# Which antibody changes suit a Herelleviridae nuclease? A trial-by-trial answer

The target is a nuclease from Herelleviridae sp., a family of tailed phages, and the sequence may be only one domain of it. The binder is an antibody Fv with a heavy chain (HC) and a light chain (LC).

Target sequence: MGRPEHYVEGYLVDECRRRGWWTAKFTSPGMRGVPDQIIVTPKRTCFVETKSDVGSVRRQQIRVITMMRRAGAHVYVAHTRADVDAIIEELSTYNQI

Starting binder: VH: QVQLQQPGAEVVKPGASVRLSCKASGYDFAGGWMNWVKQRPGQGLEWIGNIFPFSGFTNHNEKFKSKATLTADTSSSTAYMQLSSLTSDDSAVYYCARQSGSNEDIAYWGQGTTLTVSS VL: DVQMTQSPASLSVSVGETVTITCRASENIDFVFAWYQQKQGKSPQLLVYAFNNLAAGVPSRFSGSGSGTQYSLKINSLQSEDFGSYYCQHLALSRWTFGSGTKLEIK

Numbering is sequential along each chain as shown, so it won't match the usual antibody schemes.

The site is one face of the nuclease. It takes in a helix with target R58, I62, I65 and R69, a strand running from H74 to V77, and a second helix near the C-terminus with A82, D83, A86, E89, E90 and T93. It therefore offers basic, acidic and nonpolar patches close together. In the starting model, HC covered mainly the C-terminal helix and the strand, while LC covered the first helix and the start of the second.

The structures and the verdicts here are all computed; no experiment stands behind any of them. Each trial altered the working design, meaning the best one so far, and was compared with it.

## CDR-H2 and the C-terminal helix

Trial 1 made two substitutions in CDR-H2, HC F52N and HC F54Q. Predicted binding to the target was impaired, so the working design stayed as it was. F52 had packed against target E89, E90 and T93, whereas N52 kept only E89. Q54 still met T93, as F54 had. Both changes replaced an aromatic ring with a smaller polar group, so lost packing is a plausible reason, though the two can't be separated.

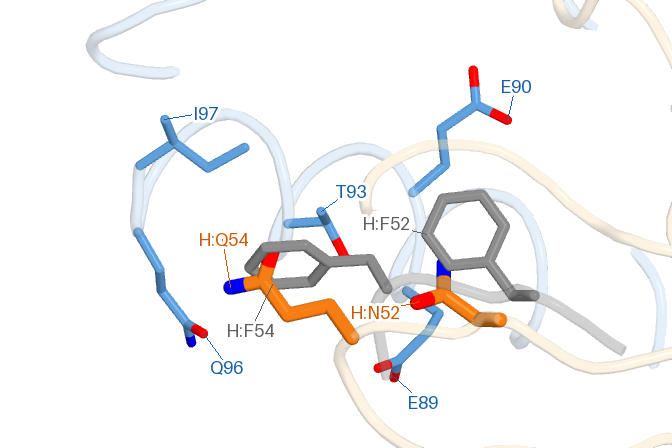
HC F52N and F54Q near target E89, E90, T93, Q96 and I97, with old side chains in gray, new ones in orange and target residues in blue. Each close-up shows one of several predicted models, with close polar atoms joined by dashes; the text follows the consensus of the predictions, so the two can differ.

Trial 2 combined HC F52S with LC S94D. Predicted affinity: a large loss, and neither substitution was kept. LC S94, in CDR-L3, had packed on target A82 and D83 and hydrogen-bonded to D83 through both its backbone and its side chain. The variant had no reliably modelled placement, so its new contacts can't be read. An aspartate so near target D83 would set two negative charges together, which may have hurt, but F52S also removed a ring.

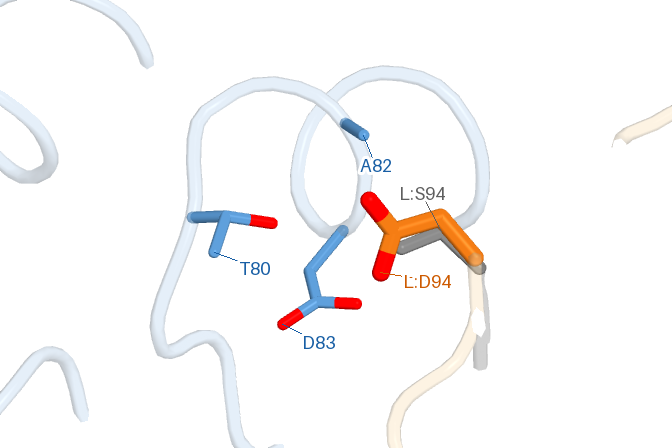
LC S94D beside target T80, A82 and D83, with the variant laid onto the earlier design's pose.

Trial 3 paired HC F52Y with LC N53H. With both in place, the binder's affinity for the target was expected to fall, and the working design was unchanged. Y52 packed on the same target residues as F52 had: E89, E90 and T93. H53, in CDR-L2, even picked up packing on target T66, where N53 had no steady contact. The contacts don't explain this result.

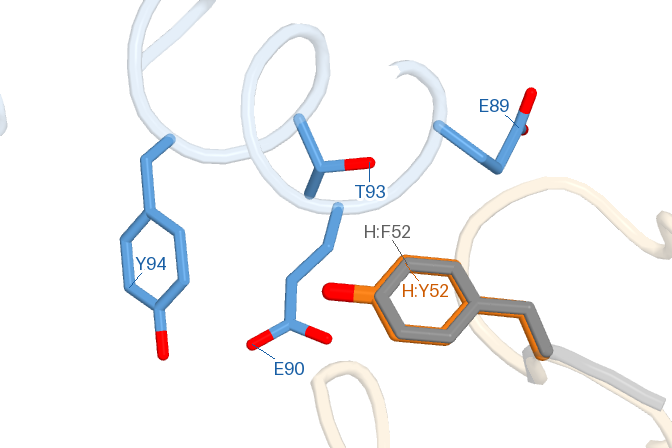
HC F52Y beside target E89, E90, T93 and Y94.

## The light-chain loops and the first helix

Trial 4 turned to LC, with F31A in CDR-L1 and F51Y in CDR-L2. In summary, the predicted direction for binding was none: about level, so the substitutions were not carried forward. F31 had packed on target I62, I65 and V77, and A31 kept only I62. Y51 stayed on I62, as F51 had. HC W33 gained packing on target E89, which may have offset part of the lost nonpolar contact.

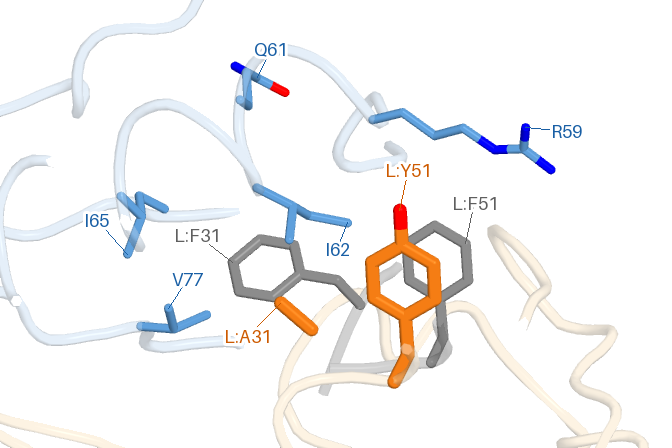
LC F31A and F51Y among target R59, Q61, I62, I65 and V77.

Trial 5 made HC E104Q, in CDR-H3, together with LC F51V. Versus the working design, this variant was predicted to be the stronger binder, and both substitutions were carried forward. E104 had only come near target R69. The Q104 side chain hydrogen-bonded to the backbone of target V77 and packed on that residue. V51 kept the contact with I62. Two HC contacts disappeared: the backbone pairing of S102 with target V75, and the hydrogen bond from N103 to H74. Q104's new contacts may have outweighed those losses, but F51V came along too.

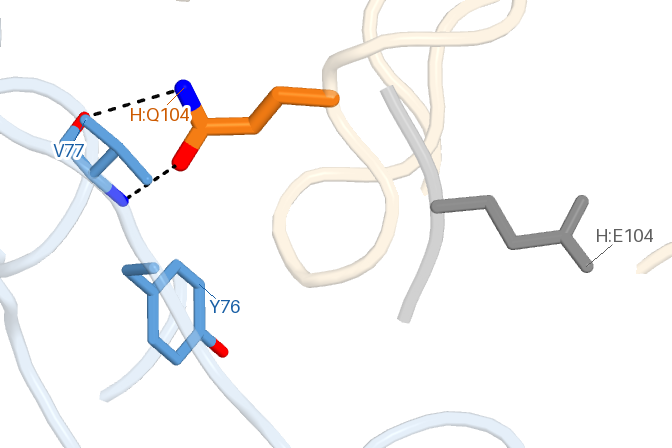
HC E104Q beside target Y76 and V77, with the old binder laid onto the new pose.

Trial 6 combined LC N53L and LC S94N. Predicted binding to the target was badly impaired, and the working design stood. N53 had sat loosely near target I62, T66 and R70, while S94 still had its packing and hydrogen bonds at A82 and D83. Neither new side chain could be placed with confidence. Asparagine is polar like serine but larger, so space around position 94 may be tight; N53L could also have contributed.

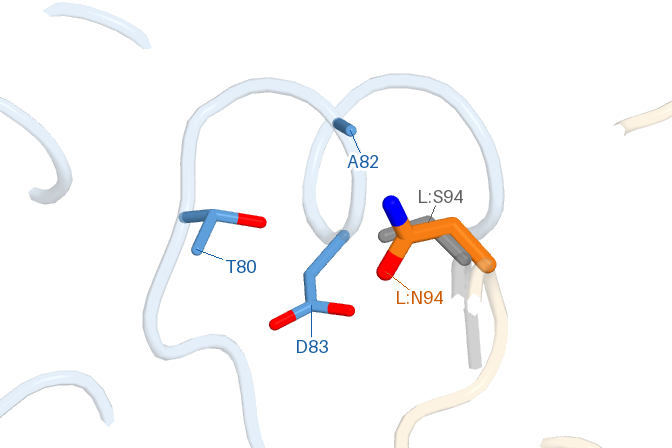
LC S94N beside target T80, A82 and D83.

Trial 7 carried LC V32G and LC S94K. Predicted affinity: again a large loss, with nothing kept. V32 had packed on target V77, and glycine has no side chain to do that. K94 brought a charge opposite to that of target D83, yet the variant had no dependable pose. One inference is that a long side chain doesn't fit in place of S94, whatever its charge, but the loss of V32 clouds the point.

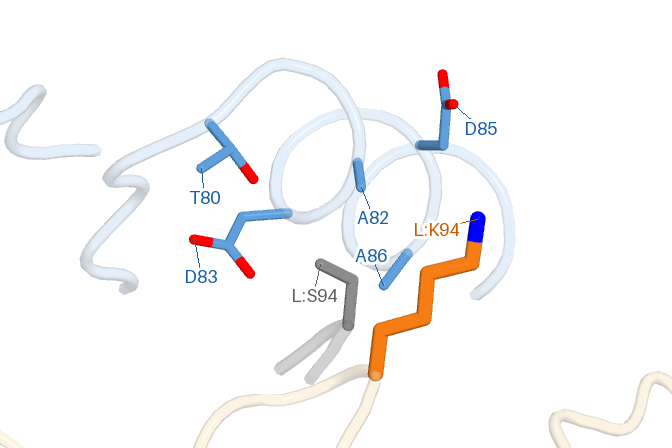
LC S94K near target T80, A82, D83, D85 and A86.

Trial 8 tested LC F31I with LC A92S. With these two, the binder's affinity for the target was expected to hold about steady, and the working design was left alone. I31 packed on target I62, I65 and V77, just as F31 had. S92 gained a hydrogen bond to D83, and N53 gained one to target R70, while D30 lost its hydrogen bond to target S52. Isoleucine is probably nonpolar and bulky enough to stand in for the ring here.

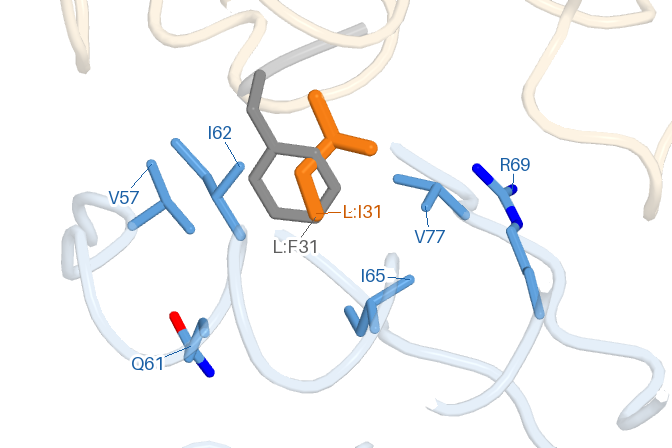
LC F31I among target V57, Q61, I62, I65, R69 and V77.

## CDR-H3 at the strand, and its neighbors

Trial 9 changed CDR-H3 twice, with HC S102P and HC I106V. In summary, the predicted direction for binding was downward, and the working design remained. P102 kept the backbone hydrogen bond to target R69 and the packing on H74 and Y76. It lost the side-chain hydrogen bond to H74, since proline has no hydroxyl. That may be the cost, though LC D30 also lost its hydrogen bond to target S52. Position 106 had no steady target contact before or after.

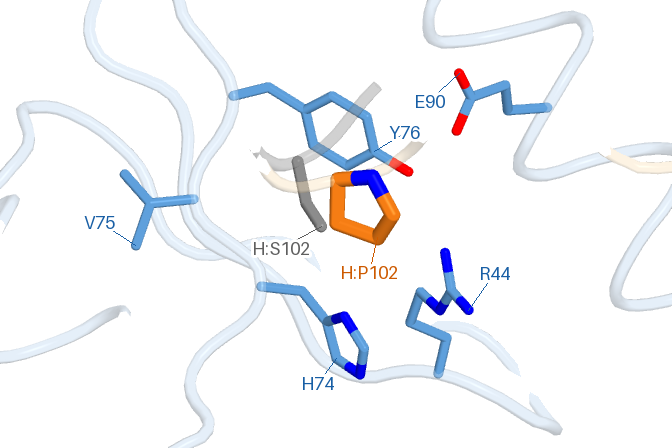
HC S102P near target R44, H74, V75, Y76 and E90.

Trial 10 put HC W33K, in CDR-H1, with LC D30W. Versus the working design, the variant was predicted to be much the weaker binder, and it was set aside. W33 had packed on target A86 and hydrogen-bonded to E90. D30 had hydrogen-bonded to target S52 and packed on S52 and V77. No trustworthy pose emerged for the replacements. Lysine could in principle pair with E90, but it lacks the tryptophan's broad ring, and D30W gave up a polar group at S52. Either could have mattered.

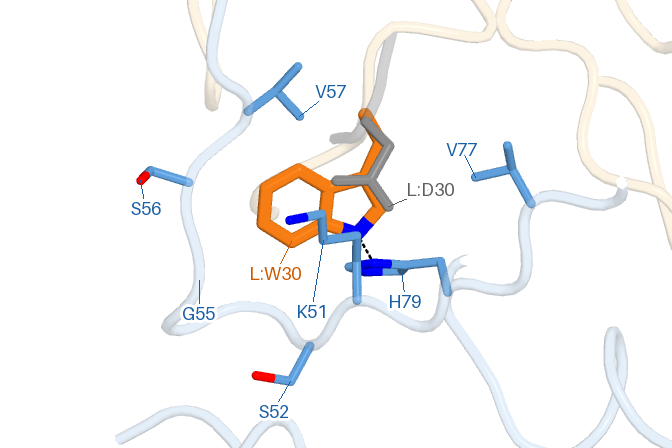
LC D30W near target K51, S52, G55, S56, V57, V77 and H79.

Trial 11 combined HC F54L with LC S94N. Predicted binding to the target was strongly impaired, and the working design was kept. F54 had been packing on target T93 and I97, and S94 still held D83. The model again left the new side chains without a confident placement. S94N had now appeared with two different partners and a heavy predicted loss both times, which fits a position with little room, but F54L was never tested alone.

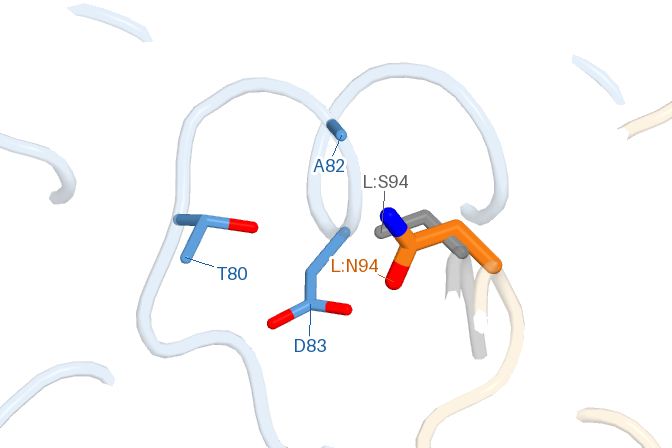
LC S94N beside target T80, A82 and D83, in the variant that also carries HC F54L.

Trial 12 made HC F54G and HC N103D. Predicted affinity: a gain, and both substitutions joined the working design. G54 gave up the packing on target T93 and I97 and merely sat near T93. D103 formed a salt bridge with target R69, where N103 had only been close by. S55 gained packing on target E89, while F52 lost its contact there. The new pairing of opposite charges is a reasonable explanation, but the trial doesn't isolate it from F54G.

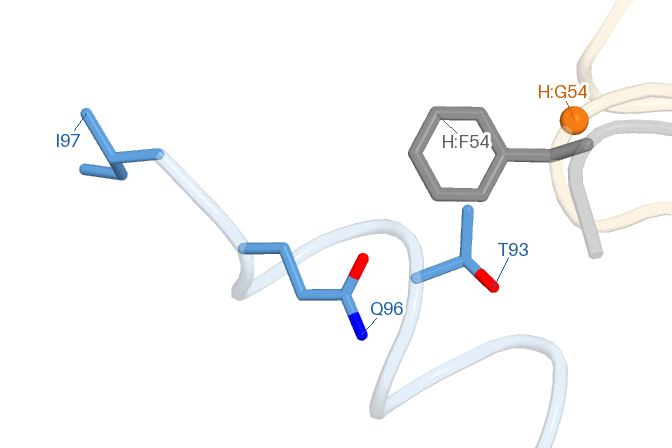
HC F54G near target T93, Q96 and I97.

## CDR-L1 and CDR-L3 across both helices

Trial 13 changed LC V32L and LC L93I. With both in place, the binder's affinity for the target was expected to rise, and they were carried forward. L32 kept its packing on target V77 but not on H79. I93 stayed on A86 and added D83. Nearby, the backbones of LC N28 and I29 gained hydrogen bonds to target H79 and R58, and F31 reached R58. These added contacts may account for the gain, with credit shared between the substitutions.

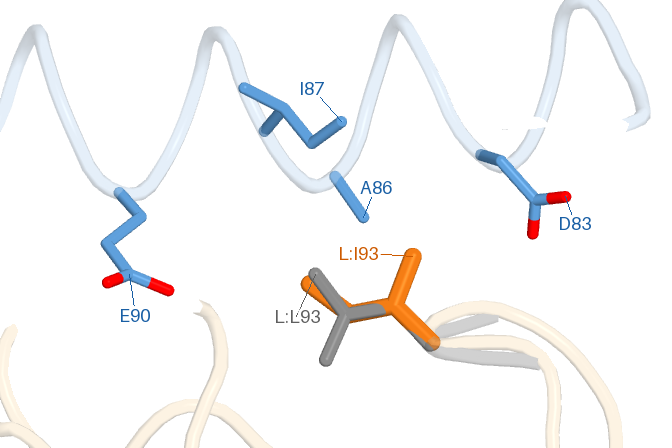
LC L93I near target D83, A86, I87 and E90.

Trial 14 paired LC D30G with LC F31I. In summary, the predicted direction for binding was none, and the working design didn't change. G30 lost the packing on target V77 but also removed a negative charge close to D83. I31 kept I62, I65 and V77 while losing R58 and Q61. The N28 and I29 backbone hydrogen bonds went, as did the D103 salt bridge. Relief of the like charges may have helped balance this, but the contacts alone would suggest a worse result.

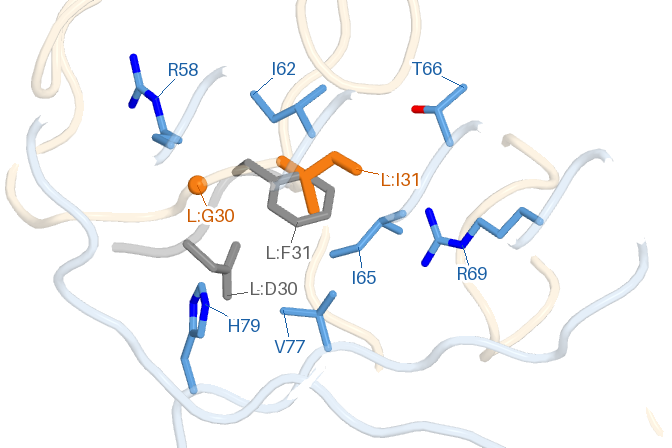
LC F31I and D30G among target R58, I62, I65, T66, R69, V77 and H79.

Trial 15 carried HC G54N and HC S102Y. Versus the working design, this variant was predicted to be much the weaker binder, and neither substitution was kept. N54 packed on target T93. Y102 retained the backbone hydrogen bond to R69 and the packing on H74 and Y76, but lost the side-chain hydrogen bond to H74. S55 also came off E89. Tyrosine's bulk may disturb this spot, though G54N shares the blame.

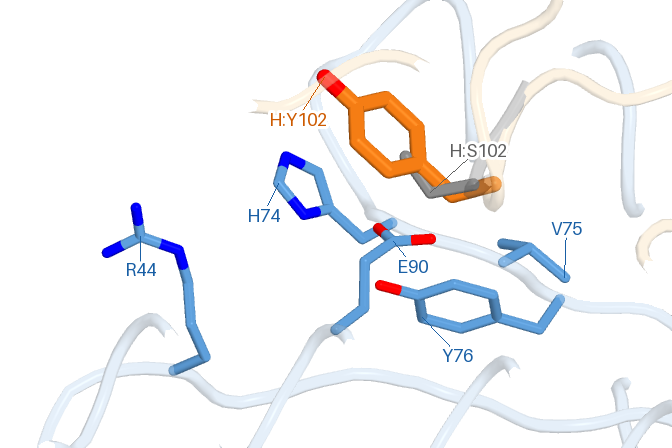
HC S102Y near target R44, H74, V75, Y76 and E90.

Trial 16 combined HC F52S with LC A50Y. Predicted binding to the target was severely impaired, and the working design stayed. S52 lost the firm packing that F52 had on target E90 and T93. Y50 packed on I62 and hydrogen-bonded to R69, yet HC D103 and D105 both lost their salt bridges with that same arginine. Losing two charge pairs and an aromatic contact could plausibly outweigh what Y50 added.

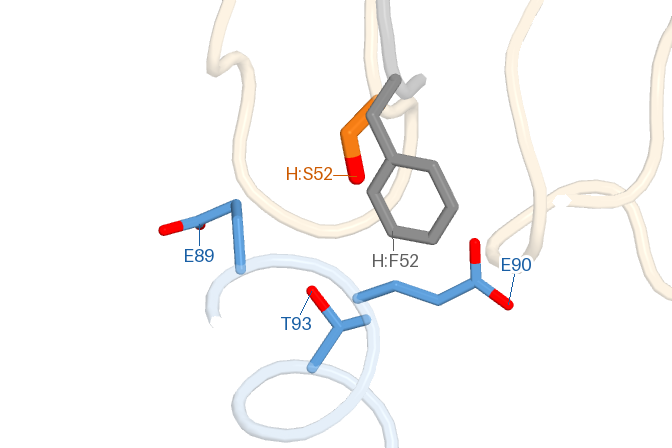
HC F52S beside target E89, E90 and T93.

Trial 17 made LC F31N and LC S94K. Predicted affinity: a large loss, with no change to the working design. F31 had packed on target R58, Q61, I62, I65 and V77, and S94 was still bound to D83. The variant had no confident pose. A polar asparagine suits the nonpolar I62, I65 and V77 poorly, which may have contributed alongside S94K.

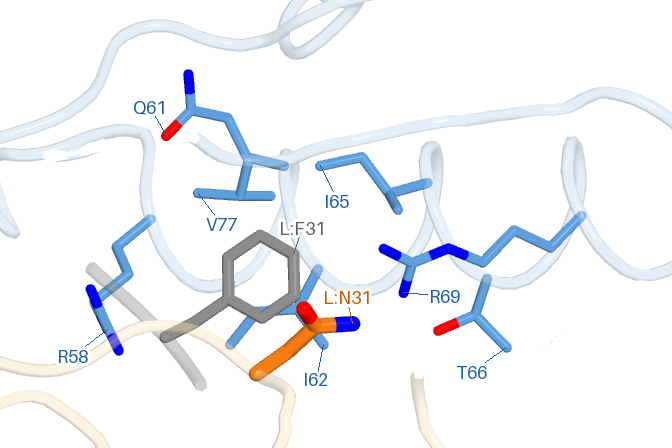
LC F31N among target R58, Q61, I62, I65, T66, R69 and V77.

Trial 18 tested HC W33R and HC F57Q. With these, the binder's affinity for the target was expected to fall, and the working design was retained. R33 formed a salt bridge with target E90 and a side-chain hydrogen bond to the backbone of A86, but no longer packed on A86. Q57 still packed on E89, as F57 had. LC F31 lost R58 and Q61. Giving up two aromatic rings may have cost more than the new charge pair returned.

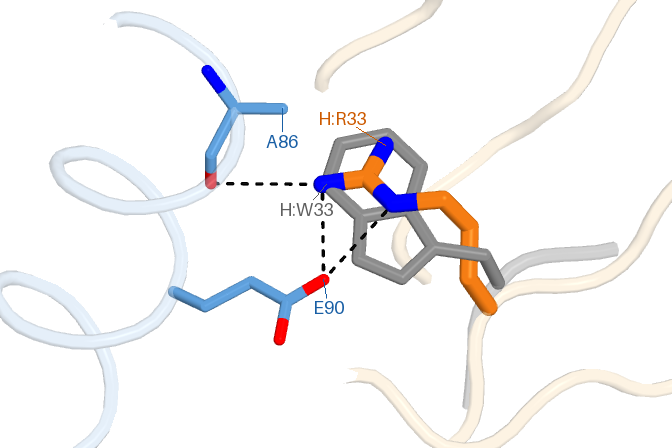
HC W33R beside target A86 and E90.

## The best design, and what this target wants

The best overall was the design that stood after trial 13. It carries HC F54G, N103D and E104Q with LC V32L, F51V and L93I, and it is predicted to bind far more strongly than the start.

Best design: VH: QVQLQQPGAEVVKPGASVRLSCKASGYDFAGGWMNWVKQRPGQGLEWIGNIFPGSGFTNHNEKFKSKATLTADTSSSTAYMQLSSLTSDDSAVYYCARQSGSDQDIAYWGQGTTLTVSS VL: DVQMTQSPASLSVSVGETVTITCRASENIDFLFAWYQQKQGKSPQLLVYAVNNLAAGVPSRFSGSGSGTQYSLKINSLQSEDFGSYYCQHLAISRWTFGSGTKLEIK

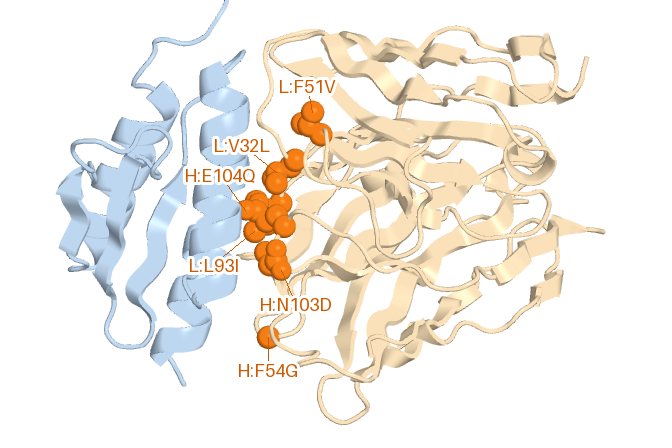
The whole final complex, with the target in pale blue, the binder in pale orange and the side chains that differ from the start as orange spheres.

On the C-terminal helix, the predictions favor aromatic side chains at HC W33 and F52. Charged replacements at 33 and smaller polar ones at 52 all fell, and so did F52Y, though each had a partner. Glycine at HC 54 was acceptable in the best design, so large side chains there look unnecessary.

At target R69, they favor acids: HC D103 and D105 both pair with it. Next to them, Q104 suits the backbone of V77, and a small hydroxyl side chain at S102 suits H74. Proline and tyrosine at 102 both came with losses.

Against target I62, I65 and V77, LC 31 wants nonpolar bulk. Isoleucine held level twice, and even alanine did once, but asparagine came with a large loss. Leucine at LC 32 and valine at LC 51 also fit this surface, and isoleucine at LC 93 fits A86.

The clearest caution is LC S94, which holds target D83. Aspartate, asparagine and lysine there all coincided with large predicted losses, though never alone. The predictions favor leaving that serine untouched and improving the contacts around it.